Interviewer: The target is hemerythrin from Heliobacteriaceae, possibly a single domain of it: MFKWDEKYKIGIWQIDEQHQELFRIAGQAYNLLNETREDKFDDIIEVIKELQRYTVYHFNTEEGFMTEHNYDGFRVQKQQHGEFVNKIYSIEAEQINEDQEDFILGLLCYVSEWLINHILEEDMKMVKLKRLRA

The starting binder is a nanobody: QVQLVESGGGLVQAGGSLRLSCAASGFTFDIEYTHWYRQAPGKEREWVAAIRTRGGSTHYADSVKGRFTISRDNAKNTVYLQMNSLKPEDTAVYYCNVDAMTRDSRLKFYWGQGTQVTVSA

A model of the two together, with the target as the first chain:
Amino acid sequence: MFKWDEKYKIGIWQIDEQHQELFRIAGQAYNLLNETREDKFDDIIEVIKELQRYTVYHFNTEEGFMTEHNYDGFRVQKQQHGEFVNKIYSIEAEQINEDQEDFILGLLCYVSEWLINHILEEDMKMVKLKRLRA
Amino acid sequence: QVQLVESGGGLVQAGGSLRLSCAASGFTFDIEYTHWYRQAPGKEREWVAAIRTRGGSTHYADSVKGRFTISRDNAKNTVYLQMNSLKPEDTAVYYCNVDAMTRDSRLKFYWGQGTQVTVSA
């Protein structure tokens, strides 16, 4: 089960709140697995659209913070952000309709693992460097 | 057309109160946060407070915690900053700014005219 954990907080309130929202959006996909309906296509599309929209917004917030503070890791983070965005914007209807429940599980796994690794490895570096410079 | 209009500034003696307003209009997309900033003469602009539209969480700079309260009236699409126990150090032009879910990051640089707050000793 992919849930928010307090250990993912990095200490920047706006980014922490946005990270929690991304987990909530991913959780909507998990809720679709528990529904007994045969065709979930439209609901899957809505989760993807919400994820796409909120991810771009969230990455713009992080990148704005990095540029305001002249963070040395900005280029690496921007590349990682671009790769994730490209992945979720490349989803095609045929991928979803082949096996909707398998698609939901794959999406949940990919998004959750990507977010957790990105937060713990890259976003934490940003906060540690800022604290050393204060 | 997106507009942010600050109002409610004025002259007040130390220990007094003022309530600032930030009225937003022309937005066709979701505002996630509204911020207050201030800039005193000869100083850099500093962040003061923020409120999240969804869920209503509030955040404050250490220098104003316990004295300032940010709130939102959704019916009027207006954010307020209640400033109590004002100090001469709070003298500044106060600006509001919005974070919105948009492809255009230029909205983070949108500043109104501001509203002057002057606190006399």
């Amino acid at each position: 089960m992919f849930k928010w954990d307090e250990k993912y907080k990095i200490g920047i309130w706006q980014i922490d709140e946005q990270h929690q929202e991304l987990f909530r959006i991913a959780g909507q996909a998990y809720n679709l697995l528990n529904e007994t309906r045969e065709d979930k296509f439209d609901d899957i599309i809505e989760v993807i659209k919400e994820l796409q929209r909120y991810t771009v917004y969230h990455f713009n917030t992080e990148e704005g913070f990095m540029t305001e503070h002249n963070y040395d890791g900005f280029r690496v983070q921007k590349q990682q952000h671009g790769e994730f965005v490209n992945k979720i914007y490349s989803i095609e209807a045929e991928q979803i309709n082949e096996d909707q429940e398998d698609f939901i599980l794959g999406l949940l796994c990919y998004v959750s693992e990507w977010l957790i690794n990105h937060i713990l490895e890259e976003d934490m570096k940003m906060v540690k460097l800022k604290r050393l410079r204060a | 057309q997106v507009q942010l209009v600050e109002s409610g500034g004025g002259l007040v003696q130390a220990g007094g109160s003022l309530r600032l307003s930030c009225a937003a209009s022309g937005f066709t997309f979701d505002i996630e946060y509204t911020h207050w900033y201030r800039q005193a003469p000869g100083k850099e602009r500093e962040w003061v407070a923020a409120i999240r539209t969804r869920g209503g969480s509030t955040h404050y700079a250490d220098s104003v915690k316990g004295r300032f309260t940010i709130s939102r009236d959704n019916a009027k699409n207006t954010v307020y900053l209640q400033m109590n126990s004002l100090k001469p150090e709070d003298t500044a032009v106060y600006y509001c700014n919005v974070d919105a879910m948009t492809r255009d990051s230029r909205l983070k640089f949108y500043w109104g005219q501001g509203t002057q707050v002057t606190v006399s000793a």

Where do they meet?

Designer: On a mostly helical surface. Target Trp13 lies against binder Tyr33, His35, Trp47, Ala50 and His59, while target Glu17 takes hydrogen bonds from binder Tyr33, Ser57 and His59. Nearby, target Tyr54 and Tyr57 meet binder Glu32 and Met101. Numbering is sequential along each chain, with no antibody scheme. All structures and outcomes here are model predictions, and experiments might show otherwise.

Interviewer: What happens with binder Thr102 to Ala, in the CDR3 loop?

Designer: Thr102 has no stable contact with the target. Predicted affinity increases, and this variant becomes the current lead. The alanine only grazes target Arg53, so the contacts don't explain the gain.

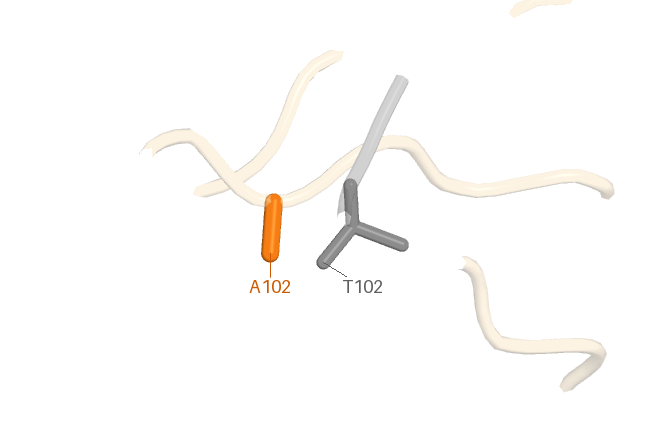
Thr102 to Ala, with the old side chain gray and the new one orange; target residues are blue in close-ups, but none is near enough to appear here. In every panel, a dashed line is a polar contact in that particular model; some don't hold up in repeat predictions, and the text doesn't count them.

Interviewer: And binder Asp30 to Pro, in CDR1?

Designer: Asp30 forms a salt bridge with target Arg53 in the starting design, though it has no persistent contact in the current lead. The predicted loss is large, and the variant has no reliable placement on the target. Proline restricts the backbone and removes its amide hydrogen, which may distort the loop. Asp30 stays.

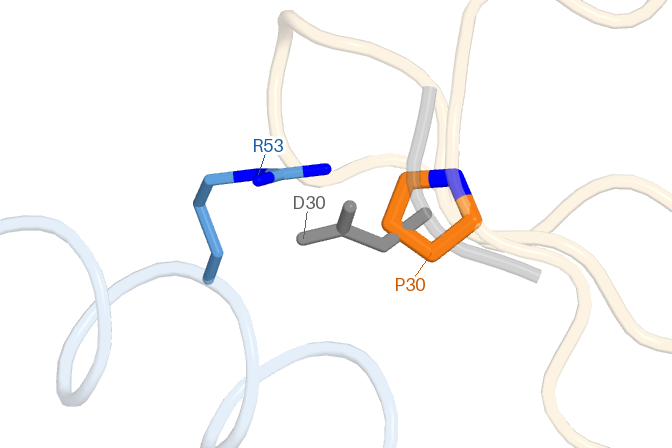
Asp30 to Pro, shown with target Arg53.

Interviewer: What about binder Leu107 to Ile, in CDR3?

Designer: Leu107 rests against target Tyr57. Predicted affinity decreases sharply, so leucine is kept. No dependable complex emerges to inspect, but isoleucine branches closer to the backbone, and that shape may fit poorly despite being similarly hydrophobic.

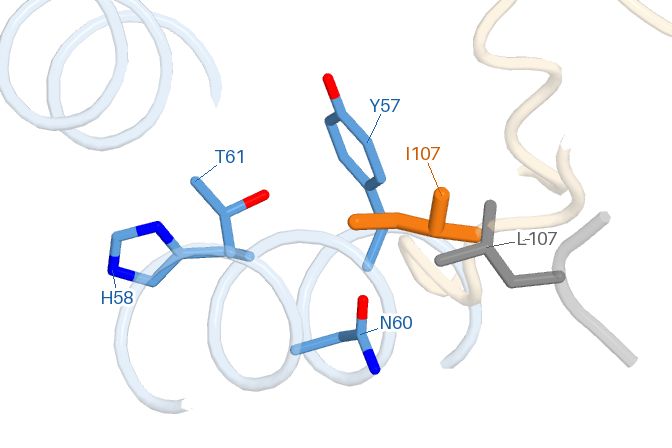
Leu107 to Ile, overlaid on the current lead's pose with target Tyr57, His58, Asn60 and Thr61.

Interviewer: Suppose the binder takes Tyr33 to Phe, Arg54 to Glu and Arg103 to Ser together.

Designer: Tyr33, in CDR1, touches target Trp13 and Gln14 and hydrogen-bonds to Glu17. Arg54, in CDR2, makes a salt bridge with target Glu21, though it lies near the like-charged Arg24. Arg103, in CDR3, brushes target Arg53. The combination brings a large predicted loss and is dropped, with no trustworthy pose. Phenylalanine lacks tyrosine's hydroxyl, and glutamate could repel target Glu21, but no single mutation can be blamed.

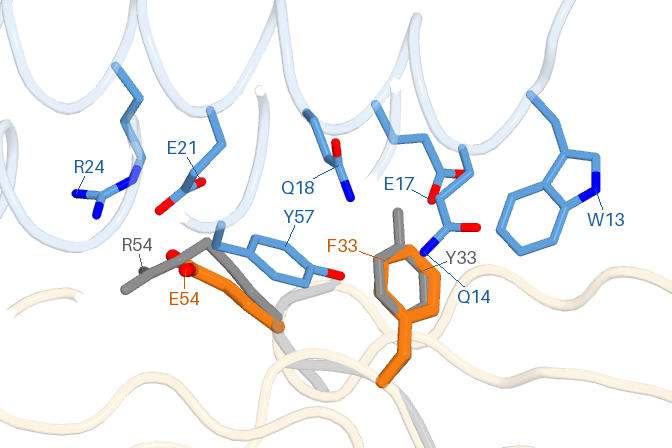
Tyr33 to Phe and Arg54 to Glu, overlaid on the current lead's pose with target residues including Trp13, Glu17, Glu21 and Arg24.

Interviewer: How does binder His59 to Val fare, in CDR2?

Designer: His59 both leans on target Trp13 and hydrogen-bonds to Glu17. Predicted affinity decreases steeply, leaving the current lead in place. The variant's placement is uncertain. Valine has neither a flat ring nor a polar group, so it probably serves neither role well.

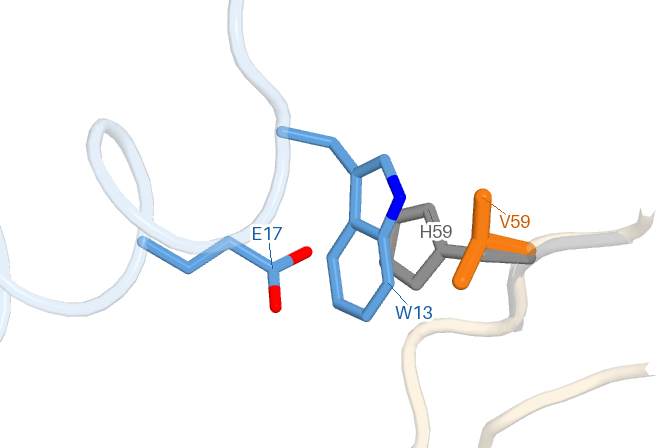
His59 to Val, overlaid on the current lead's pose with target Trp13 and Glu17.

Interviewer: And binder His59 to Leu?

Designer: The same contacts with target Trp13 and Glu17 are at stake. This too is a large predicted loss without a clear pose, and histidine remains. Leucine reaches farther than valine, so the two variants suggest that hydrophobic bulk cannot replace a ring able to hydrogen-bond.

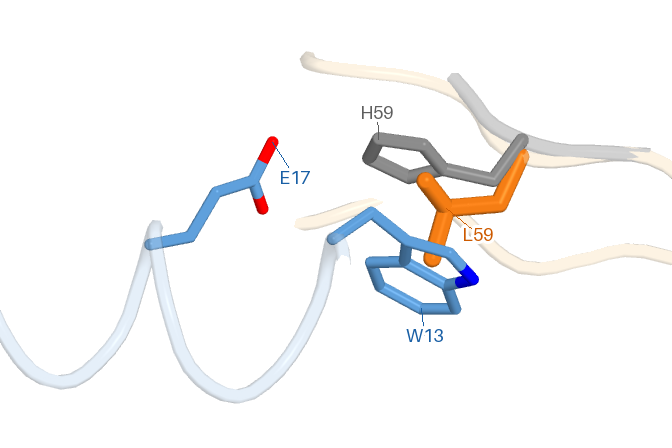
His59 to Leu, overlaid on the current lead's pose with target Trp13 and Glu17.

Interviewer: What does binder Ser105 to Gly do, in CDR3?

Designer: Ser105 makes no lasting contact. The predicted gain is large, and the current lead now carries Gly105 along with Ala102. The glycine's backbone hydrogen-bonds to the backbone of target Tyr57. Backbone hydrogen bonds also appear from binder Arg103 to target Arg53, and from binder Leu107 to target Asn60. Glycine has no side chain and permits unusual backbone angles, which probably lets the loop settle against the helix.

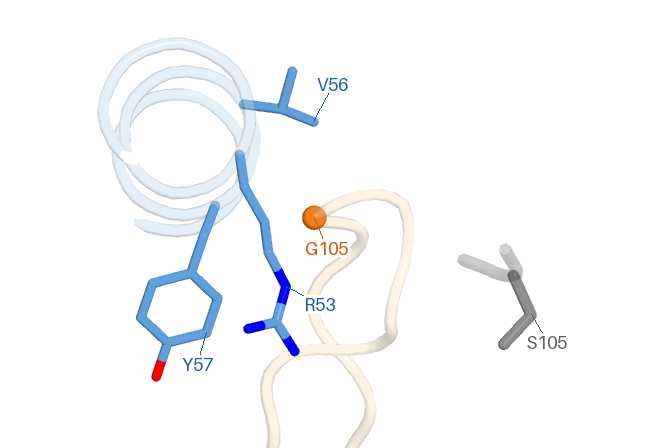
Ser105 to Gly, with the earlier binder overlaid on the new pose beside target Arg53, Val56 and Tyr57.

Interviewer: What about binder Leu107 to Ile on this background?

Designer: Leu107 now lies against target Tyr57 and Asn60, with that backbone bond to Asn60. Predicted affinity decreases, though less severely than before, and leucine stays. Isoleucine keeps the same contacts, so they don't account for the loss. Both backgrounds hint at a preference for leucine's shape.

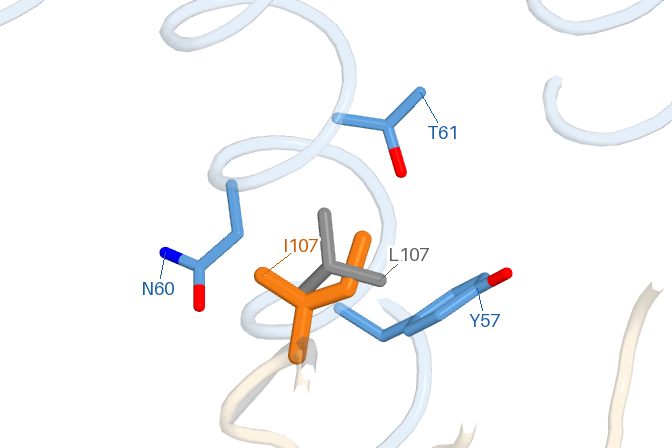
Leu107 to Ile, with target Tyr57, Asn60 and Thr61.

Interviewer: And binder Arg52 to Gln, in CDR2?

Designer: Arg52 sits against target Glu17. A large predicted loss follows, so arginine is retained. There is no convincing pose, but a shorter, neutral side chain plausibly suits the acidic patch of target Glu17 and Glu21 less well than a long, positive one.

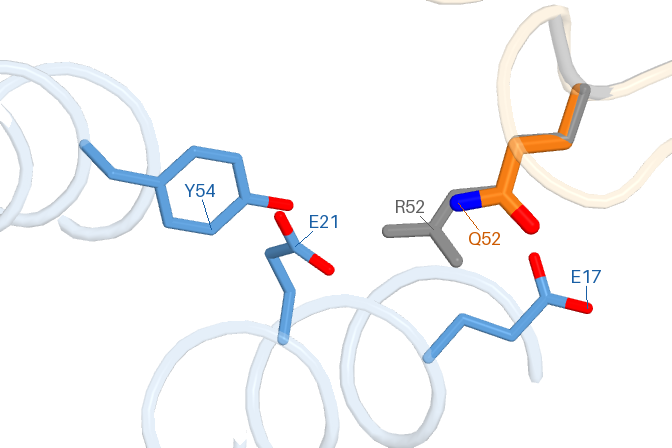
Arg52 to Gln, overlaid on the current lead's pose with target Glu17, Glu21 and Tyr54.

Interviewer: What comes of binder Gly105 to Trp?

Designer: Gly105 has the backbone bond to target Tyr57. Predicted affinity decreases greatly, and the current lead stands. Tryptophan finds no stable contact, while binder Met101 loses its packing against target Arg53, and binder Ala102 and Arg103 lose their backbone bonds to it. The side chain seems to keep this stretch of loop from lying close.

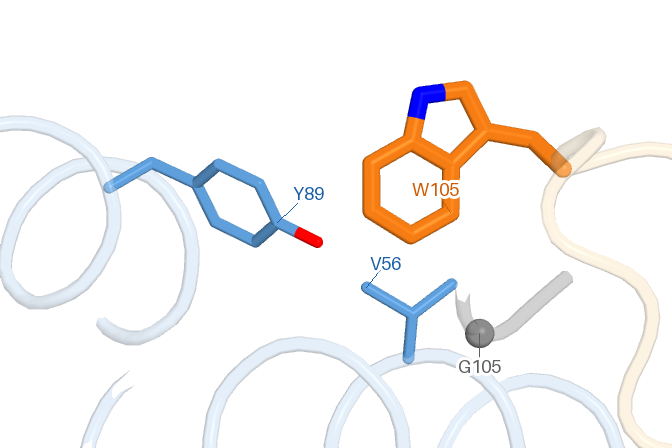
Gly105 to Trp, with the earlier binder overlaid on the new pose beside target Val56 and Tyr89.

Interviewer: Take binder Glu32 to Gly, Ser57 to Leu and Arg106 to Pro together.

Designer: Glu32, in CDR1, hydrogen-bonds to target Gln18, Tyr54 and Tyr57 and rests against both tyrosines. Ser57, in CDR2, hydrogen-bonds to target Glu17, and Arg106, in CDR3, skims target Val56 and Asn60. The result is a large predicted loss with no reliable placement, and none is carried forward. Lost polar groups or a proline-constrained CDR3 could be responsible, but the effects can't be separated.

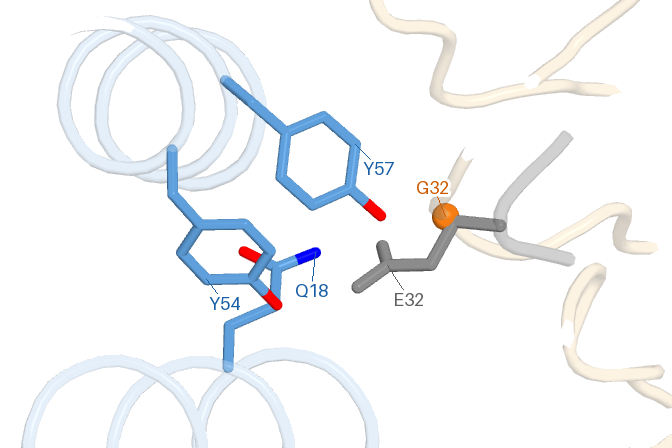
Glu32 to Gly, with target Gln18, Tyr54 and Tyr57.

Interviewer: How about binder Gly105 to Asp?

Designer: Again this replaces the residue whose backbone bonds to target Tyr57. Predicted affinity decreases sharply, so glycine is kept. Aspartate holds no steady contact, and the pose shifts. Binder Asp99 gains packing against target Tyr57, but binder Met101, Ala102 and Arg103 lose their backbone bonds to target Arg53. Since serine, tryptophan and aspartate all trail glycine, the likely problem is having a side chain here at all.

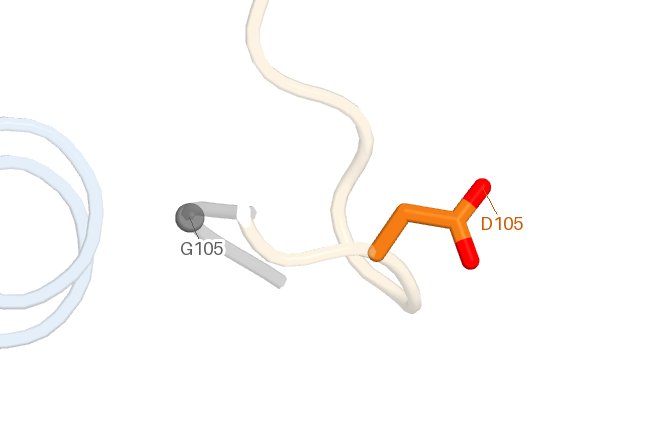
Gly105 to Asp, with the earlier binder overlaid on the new pose and no target residue near enough to draw.

Interviewer: What of binder Phe29 to Asp, Glu32 to Gln and Arg103 to Leu together?

Designer: Phe29, in CDR1, has no regular contact. Glu32 bonds to target Gln18, Tyr54 and Tyr57, and Arg103 bonds through its backbone to target Arg53. Predicted affinity increases, and all three mutations enter the current lead.

Asp29 also lacks a steady partner, Gln32 keeps only the packing against target Tyr57, and Leu103 preserves the backbone bond. Elsewhere, binder Arg52 gains a hydrogen bond to the backbone of target Glu17, and binder Asp99 now packs against and hydrogen-bonds to target Tyr57. Those additions may outweigh the lost bonds, though no one mutation can take the credit.

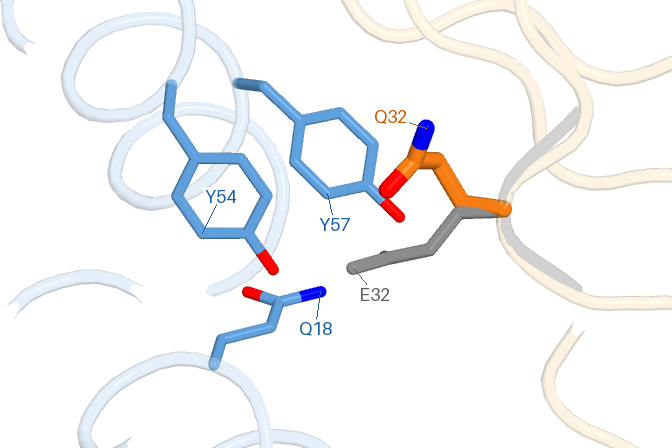
Glu32 to Gln, with target Gln18, Tyr54 and Tyr57.

Interviewer: And binder Met101 to Val, in CDR3?

Designer: Met101 lies across target Arg53, Tyr54 and Tyr57, with a backbone bond to Arg53. The predicted loss is large, and methionine stays. Valine keeps those contacts except the one with Tyr54. Binder Asp99 also loses its hold on target Tyr57, and binder Leu107 its bond to target Asn60. A short, branched side chain probably cannot fill the space that methionine does, unsettling its neighbors.

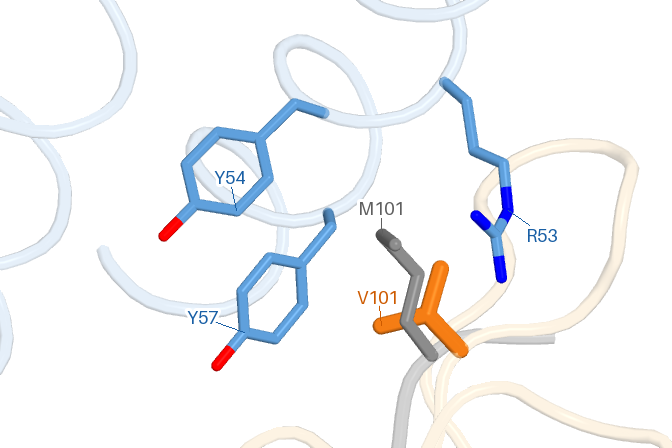
Met101 to Val, with target Arg53, Tyr54 and Tyr57.

Interviewer: What happens with binder Gln32 to Phe?

Designer: Gln32 touches target Tyr57. Predicted affinity decreases, so glutamine remains. The ring reaches both target Tyr54 and Tyr57, and binder Tyr33 gains contact with target Tyr57 while losing Gln14. Binder Arg52, however, loses its salt bridge with target Glu17 and its bond to that residue's backbone. The extra aromatic packing appears to cost more useful polar contacts.

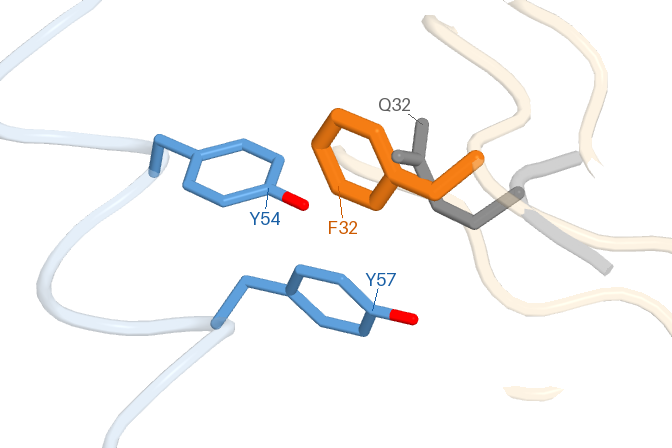
Gln32 to Phe, with target Tyr54 and Tyr57.

Interviewer: How does binder Phe109 to Leu fare, in CDR3?

Designer: Phe109 rests on Arg133, in a target loop. Predicted affinity is essentially unchanged, and the current lead keeps phenylalanine. Leucine makes no consistent contact, which suggests that this packing contributes little.

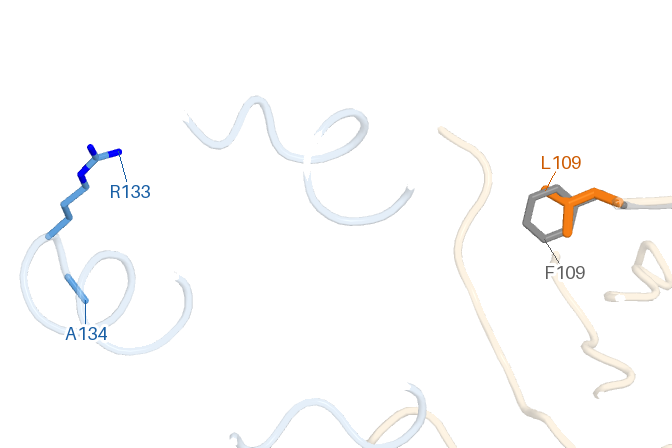
Phe109 to Leu, with target Arg133 and Ala134.

Interviewer: And binder Asp30 to Gly, Gln32 to Tyr and Asp99 to Asn together?

Designer: In the current lead, Asp30 forms a salt bridge with target Arg53, and Gln32 touches target Tyr57. Asp99, in CDR3, hydrogen-bonds to target Gln14 and Tyr57 and packs against the latter. Predicted affinity decreases heavily, with no credible pose, and the variant is set aside. Removing the salt bridge, adding a ring at position 32 or altering the hydrogen bonding at 99 could each contribute.

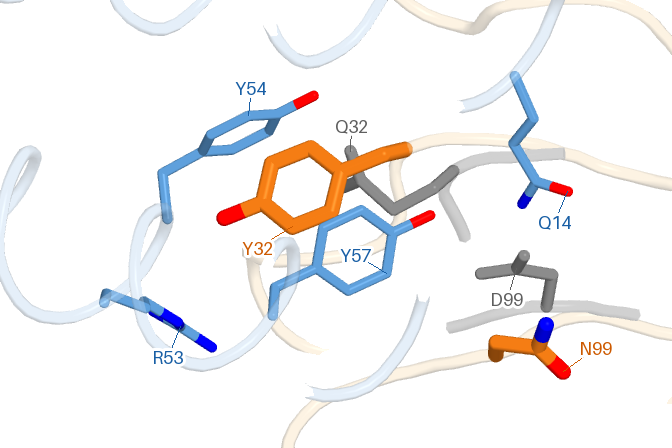
Gln32 to Tyr and Asp99 to Asn, with target Gln14, Arg53, Tyr54 and Tyr57.

Interviewer: Which design comes out best overall?

Designer: The one carrying Phe29 to Asp, Glu32 to Gln, Thr102 to Ala, Arg103 to Leu and Ser105 to Gly. It shows a large predicted gain over the start, and its interface is modelled with confidence.

Its sequence is: QVQLVESGGGLVQAGGSLRLSCAASGFTDDIQYTHWYRQAPGKEREWVAAIRTRGGSTHYADSVKGRFTISRDNAKNTVYLQMNSLKPEDTAVYYCNVDAMALDGRLKFYWGQGTQVTVSA

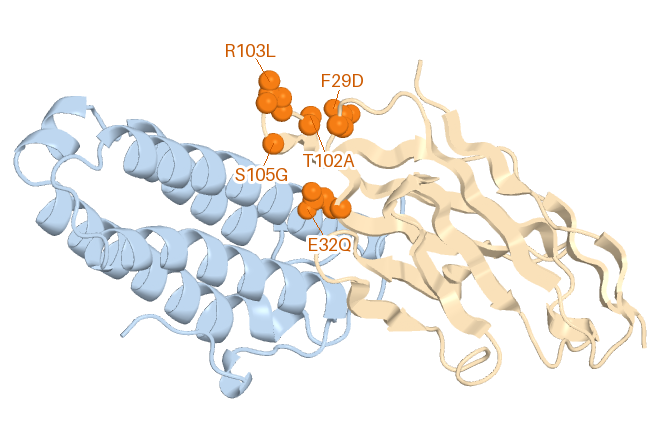
The whole final complex, with the target pale blue, the binder pale orange and the side chains that differ from the start as orange spheres.

Interviewer: So what does this target want from a binder?

Designer: Around target Trp13, Glu17 and Glu21, the predictions favor rings that can hydrogen-bond, together with positive charge. Single mutations support binder His59 and Arg52, while the case for Tyr33, Arg54 and Ser57 rests on contacts and combined mutations.

Along the target helix from Arg53 to Thr61, they favor a CDR3 lying close enough to bond through its backbone. That means glycine at binder position 105, a long, flexible methionine at 101 and leucine at 107. Binder Gln32 and Asp99 fit beside target Tyr57, though their separate contributions are less certain, and position 109 tolerates leucine.

The predictions disfavor a side chain at binder position 105, branching near the backbone at 101 or 107, aliphatic residues at 59, glutamine at 52, proline at 30 and an aromatic ring at 32.